The target is a beta-glucanase from the PVC group, possibly just one domain of it: MKNLFLLTLLCSCFACPASHGDEINTEKKLDFGDYTSETITGKAWESYNAKKYDDAITFAKTCIKMFEKEAIEMQKSLKEPVDSSDRDAVSSKWALNDVGTCYFVLGQALEAQDKGPEAMKAYKKLVKTVPFAQCWDPQGWFWKPVDAAKKQIKKLEFEALDSDDVKKSQ

The starting binder is a nanobody, numbered sequentially along its chain, as is the target: EVQLVESGGGVVQPGGSLRLSCVASRIIRRLYHLAWYRQTPGNQRDWLATIRRLDIIYYADSVKGRFTVSRDNAKNTVYLQMNSLRPEDTALYYCRDGRFNYWGQGTLVTVSS

The two are predicted to dock like this:
Amino acid sequence: MKNLFLLTLLCSCFACPASHGDEINTEKKLDFGDYTSETITGKAWESYNAKKYDDAITFAKTCIKMFEKEAIEMQKSLKEPVDSSDRDAVSSKWALNDVGTCYFVLGQALEAQDKGPEAMKAYKKLVKTVPFAQCWDPQGWFWKPVDAAKKQIKKLEFEALDSDDVKKSQ
Amino acid sequence: EVQLVESGGGVVQPGGSLRLSCVASRIIRRLYHLAWYRQTPGNQRDWLATIRRLDIIYYADSVKGRFTVSRDNAKNTVYLQMNSLRPEDTALYYCRDGRFNYWGQGTLVTVSS
Repeated sequence: MKNLFLLTLLCSCFACPASHGDEINTEKKLDFGDYTSETITGKAWESYNAKKYDDAITFAKTCIKMFEKEAIEMQKSLKEPVDSSDRDAVSSKWALNDVGTCYFVLGQALEAQDKGPEAMKAYKKLVKTVPFAQCWDPQGWFWKPVDAAKKQIKKLEFEALDSDDVKKSQ
Repeated sequence: EVQLVESGGGVVQPGGSLRLSCVASRIIRRLYHLAWYRQTPGNQRDWLATIRRLDIIYYADSVKGRFTVSRDNAKNTVYLQMNSLRPEDTALYYCRDGRFNYWGQGTLVTVSS
């Protein structure tokens, strides 16, 4: 399945982990660029792809905190997802799209840190809060984070049950 | 379909002040997210400030304390008040709504004695 490889990596191409916990001692400051949702979402993807998972989590959480109110307003203005063939109409829902993307990146980074329950919580928040978000793939199409999040929720639930079922079926 | 028009540039001496305006078309609801940038010839655009909802403004370190952003909702306008101007502030200044990838022509600020 193409999405096992590309959809998991549709997050852009870079990953690097960030410091945790005691950042105060190092005075590490993340660069939020121009503080737009577009830039912060891009930095979340770049950090995830560079395997900087703590940075990715921080960028994603910051985008959500800063723009979730706007994203919810945009979500509520819609009865259905914007027609993905109308790029300008999709792009006009910038906060909706970027917050939805950042919920997905948050889930991905948490999964990469082996924090399944927290990842599932992030994916479920995406599905509940901003299901109409759409993201541009650089290869030339929009994809829906809600659909990807639902797949990851099912995957995580199945992995937990499959492990338990094997142990119990002795 | 959204138009942002910058104005208020001009020539000013070092230490002087200017106020730039960014007027949005009236067919768009109030801007939730507007940023100011500047560009010198041959260089990338530098971010200066971002205004979100009226209460939250971010500034680049290079202009913090000297530049102030404000909004006039009645005029659908965002302002950049520039104080203590330096020759290094000479640039073409742009505003951009975070929703759109379009840049206007900008307004030129020249700081020279």

Every structure and effect described here is a computer prediction, and none has been checked by experiment.

## Variant 1

Does Y58->F, in the binder's CDR2, damage the interface? Yes, binding is predicted to suffer. The mutation keeps the aromatic ring but removes its hydroxyl. Neither this variant nor the starting design settles into a reliable pose, so no contact can be blamed. The start remains the running best.

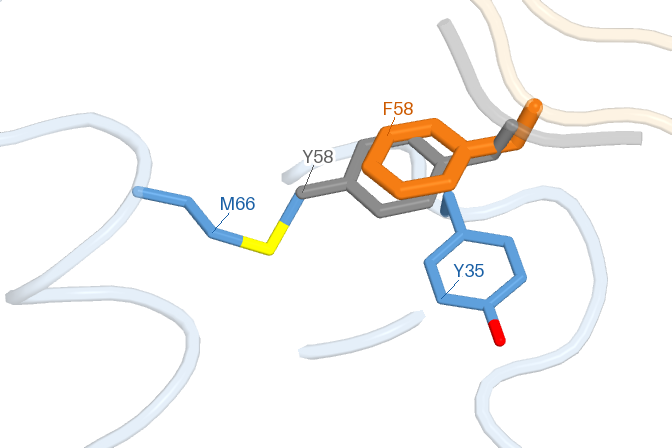
Y58->F beside target Y35 and M66, with the old side chain gray, the new one orange and target residues blue. These views use one predicted model apiece and draw its polar contacts as dashes; the discussion ignores those that don't recur across predictions.

## Variant 2

Does H33->L + Y58->W hurt binding? No, predicted binding is essentially unchanged. A polar ring in CDR1 becomes a hydrophobic chain, and the CDR2 ring grows. The binder's placement is still uncertain, and the pair is not kept.

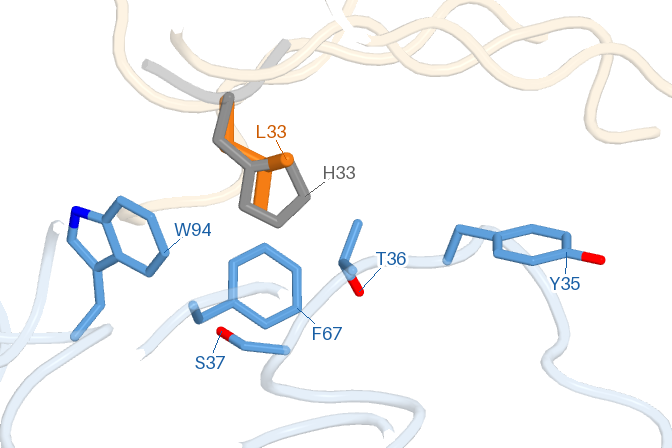
H33->L with target Y35, T36, S37, F67 and W94.

## Variant 3

What does H33->A + R52->T do to binding? It is predicted to impair it. Both side chains shrink, and CDR2 loses a positive charge. With no dependable pose before or after, the cost cannot be traced to a contact.

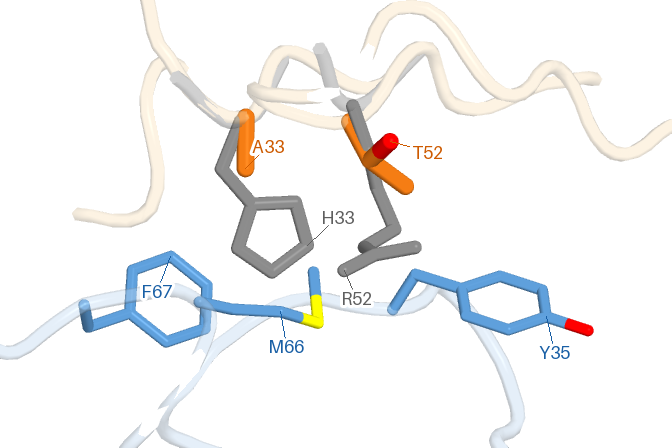
H33->A + R52->T with target Y35, M66 and F67, the old binder superimposed on the new pose.

## Variant 4

Is R53->G + G98->S likely to hurt the interaction? Yes, the model suggests so. CDR2 gives up a long, charged side chain while CDR3 gains a small hydroxyl-bearing one. The pose stays unresolved, and either mutation could be responsible.

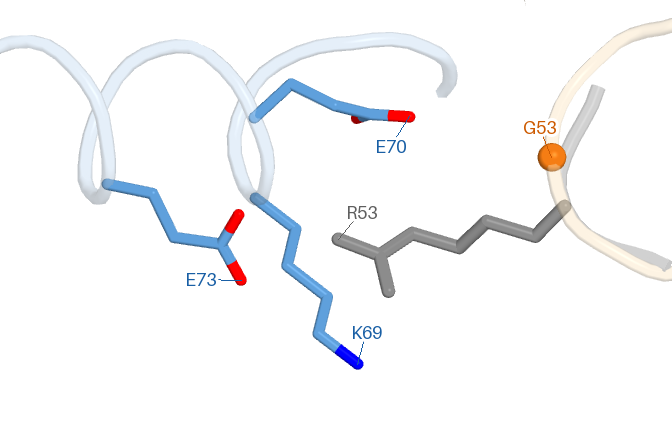
R53->G with target K69, E70 and E73.

## Variant 5

Would H33->T + Y58->I be worth keeping? No, predicted binding declines. Two rings give way to smaller, branched side chains, which offer less flat surface for packing, but there is no trustworthy pose in which to check that explanation.

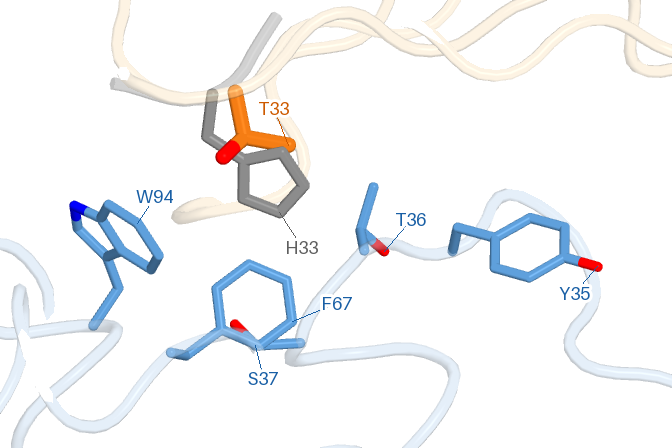
H33->T with target Y35, T36, S37, F67 and W94.

## Variant 6

Is R96->H likely to make the binder stickier? No, it is predicted to be less sticky. Histidine is shorter than arginine and mostly neutral. Because this mutation comes alone, it suggests that reach or charge matters at the base of CDR3, though the complex is too uncertain to show a partner.

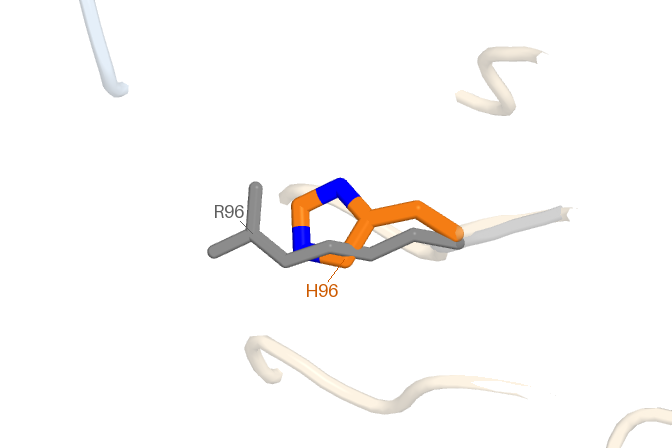
R96->H, the old binder superimposed on the new pose, with no target residue near enough to draw.

## Variant 7

Does Y58->R + N101->H damage the interface? Yes, modelled binding suffers. CDR2 trades an aromatic ring for a flexible, positive side chain, and CDR3 gains a ring. Again no firm pose emerges to explain the result.

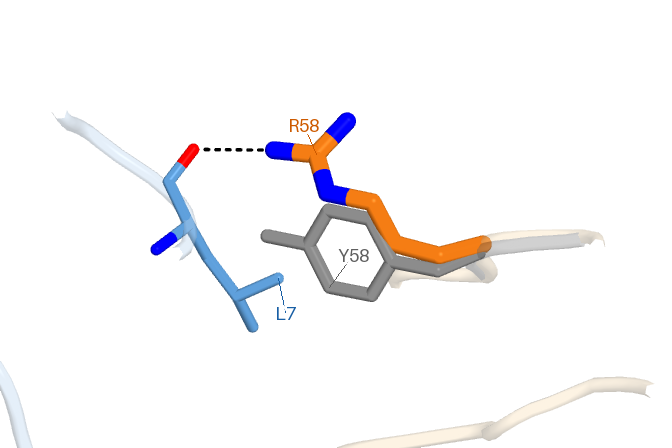
Y58->R with target L7, the old binder superimposed on the new pose.

## Variant 8

Does R52->K + R99->E hurt binding? Yes, it is expected to. The CDR2 mutation preserves a positive charge, while the CDR3 mutation reverses one. The reversal is the bigger chemical change, but with the binder still unplaced its share is unknown.

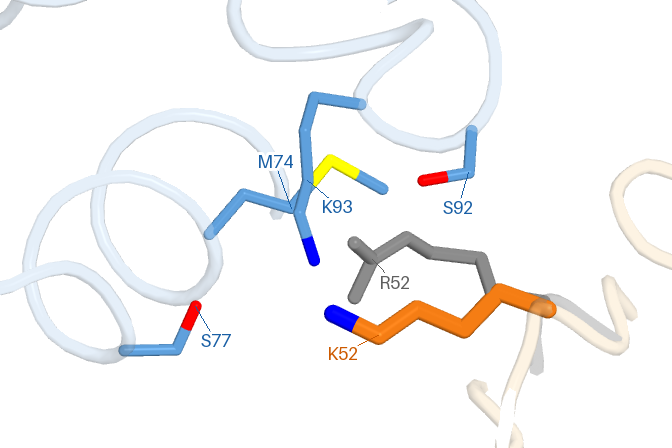
R52->K with target M74, S77, S92 and K93, the old binder superimposed on the new pose.

## Variant 9

What does R53->S + Y58->F do to binding? It impairs predicted binding and yields no reliable pose. Y58->F is already unfavorable alone, so this says little about shortening R53. The running best is still the start.

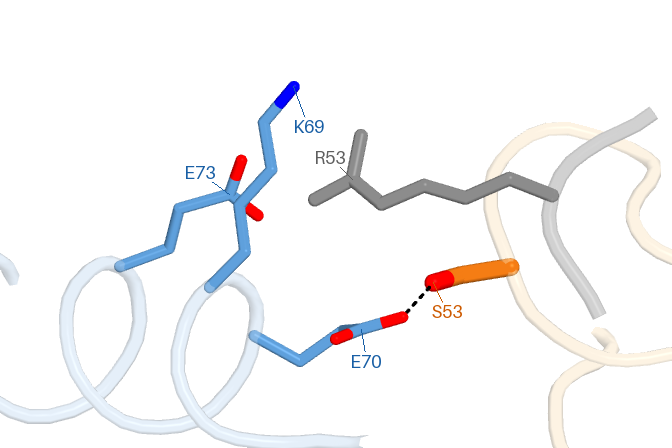
R53->S with target K69, E70 and E73.

## Variant 10

Is L54->G + G98->T likely to hurt the interaction? No, it is predicted to help greatly, and a well-defined pose appears. In CDR3, the new T98 rests against T36 in a target loop, supplying a compact side chain where glycine has none. G54 makes no lasting contact, though it may remove obstructive bulk or let CDR2 bend more easily. The two effects cannot be separated. Both mutations are carried forward in the new running best.

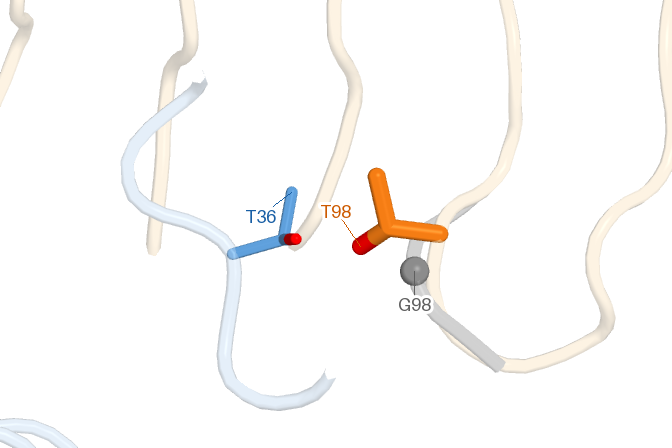
G98->T with target T36.

## Variant 11

Would Y32->D + R52->I be worth keeping? Yes, predicted binding improves. Position 32 in CDR1 has no stable contact before or after. The binder's R52 lies against M66 on a target helix and hydrogen-bonds to its backbone; I52 gives up that bond but keeps the packing. A compact hydrophobic side chain plausibly suits methionine better than a charged one, although Y32->D could contribute indirectly. Both join the running best.

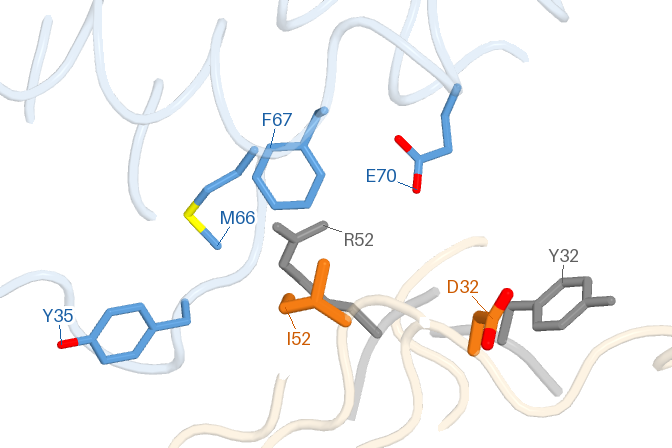
Y32->D + R52->I with target Y35, M66, F67 and E70.

## Variant 12

Is R96->Q + R99->N likely to make the binder stickier? No, it is predicted to be far less sticky, and the pose becomes unreliable. In the running best, R96 forms salt bridges with the target's D34 and E38, while R99 lies against its W94. The shorter, neutral amides can form no salt bridges and offer less surface. Losing the R96 charge is a plausible cause, consistent with R96->H, but R99->N may add to the cost. Neither is kept.

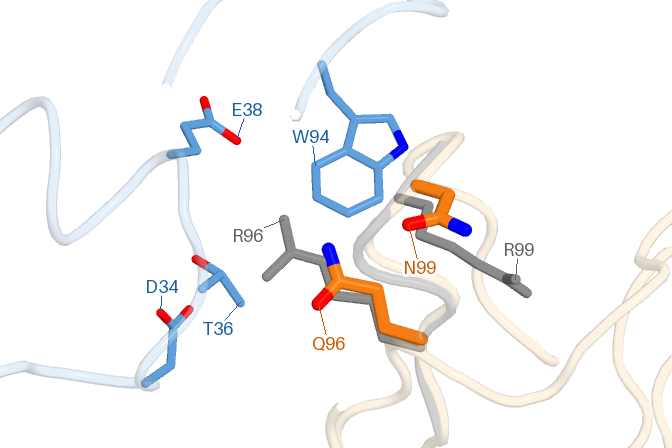
R96->Q + R99->N with target D34, T36, E38 and W94.

## Variant 13

Does R53->T + R99->S damage the interface? Yes, binding likely suffers in the model. The binder's R53 packs along the target's K69 and E70 and forms a salt bridge with E70, whereas T53 manages only a hydrogen bond to E70. S99 still touches target W94, as R99 does. The lost reach and charge at 53 are the more visible explanation, though the mutations are not isolated. The running best stands.

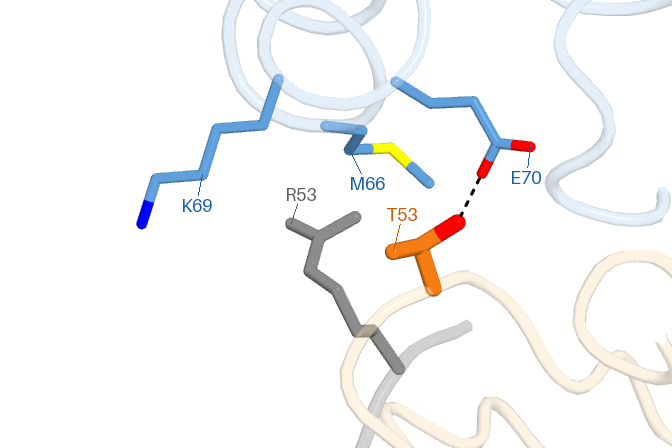
R53->T with target M66, K69 and E70.

## Variant 14

Does I52->L + R99->L hurt binding? Yes, it is predicted to. L52 only grazes target M66, where I52 sits snugly. L99 exchanges packing against target W94 for a backbone hydrogen bond to it and contact with E70.

The changes spread: the binder's F100 and N101 gain contacts with M74 and W94 respectively, but its H33 loses W94 and its Y58 loses M66. The interface seems to shift toward CDR3, and the new contacts apparently do not repay the old ones. The pair is dropped.

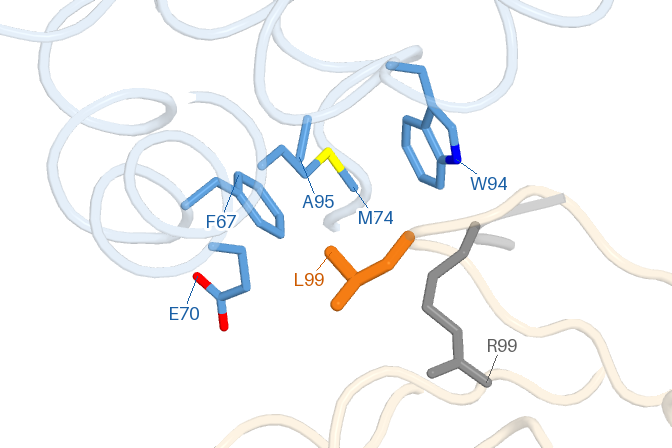
R99->L with target F67, E70, M74, W94 and A95.

## Variant 15

What does L31->F do to binding? It enhances predicted binding. Neither side chain at this CDR1 position touches the target consistently, and the binder's H33 even loses its packing against target F67. The contacts do not explain the gain; an effect on the loop's shape is one possibility. F31 enters the running best.

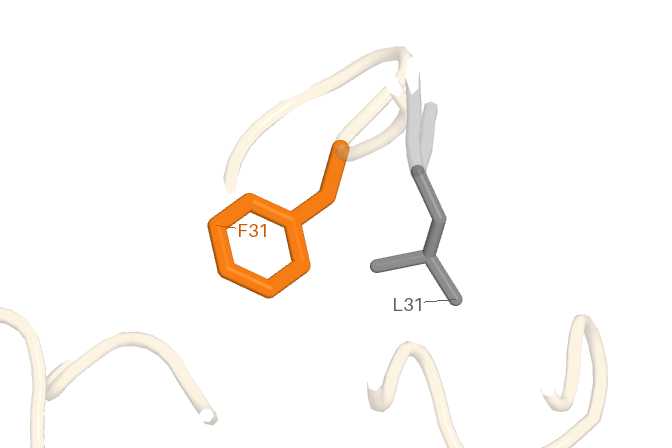
L31->F, with no target residue near enough to draw.

## Variant 16

Is I52->T + Y58->F likely to hurt the interaction? Yes, it is predicted to hurt badly, and no dependable pose survives. In the running best, I52 now leans on target F67, and Y58 on Y35 and M66. Threonine puts a polar group beside this hydrophobic patch, while phenylalanine removes the tyrosine hydroxyl. Each substitution also appears in an earlier unfavorable variant, so both may contribute. Neither is kept.

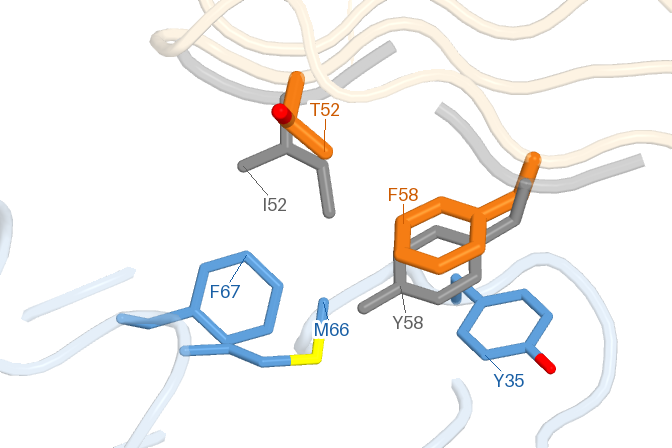
I52->T + Y58->F with target Y35, M66 and F67.

## What the target wants

The best design overall is variant 15, which carries L31->F + Y32->D + R52->I + L54->G + G98->T. It has a confidently modelled interface and is predicted to bind far better than the start.

Its sequence is: EVQLVESGGGVVQPGGSLRLSCVASRIIRRFDHLAWYRQTPGNQRDWLATIIRGDIIYYADSVKGRFTVSRDNAKNTVYLQMNSLRPEDTALYYCRDTRFNYWGQGTLVTVSS

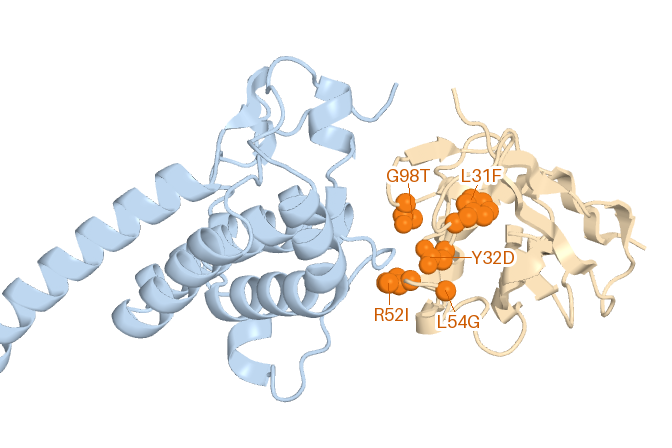
The final complex, with the target pale blue, the binder pale orange and side chains that differ from the start as orange spheres.

The predictions favor long, positive side chains facing the target's acidic residues. Binder R96 pairs with D34 and E38, R53 with E70, and R30 with E73, although R30 is never varied. R53 also hydrogen-bonds to the backbone of target M66.

Against the target's hydrophobic Y35, M66 and F67, they favor isoleucine at binder position 52 and tyrosine at 58. Binder H33 hydrogen-bonds to E70 and shares the packing of W94 with R99, while a compact T98 meets T36 and F100 meets S92. The target's D34–Y35 loop also contacts the unvaried Y37 and W47 of the framework and T50 of CDR2. F31, D32 and G54 belong to the favored design without steady contacts of their own.

The predictions argue against shortening or neutralizing R53 and R96, replacing R99, putting threonine or leucine at 52, and removing the Y58 hydroxyl. Most of these warnings come from paired mutations; only R96->H and Y58->F are unfavorable on their own, and both in a design without a reliable pose.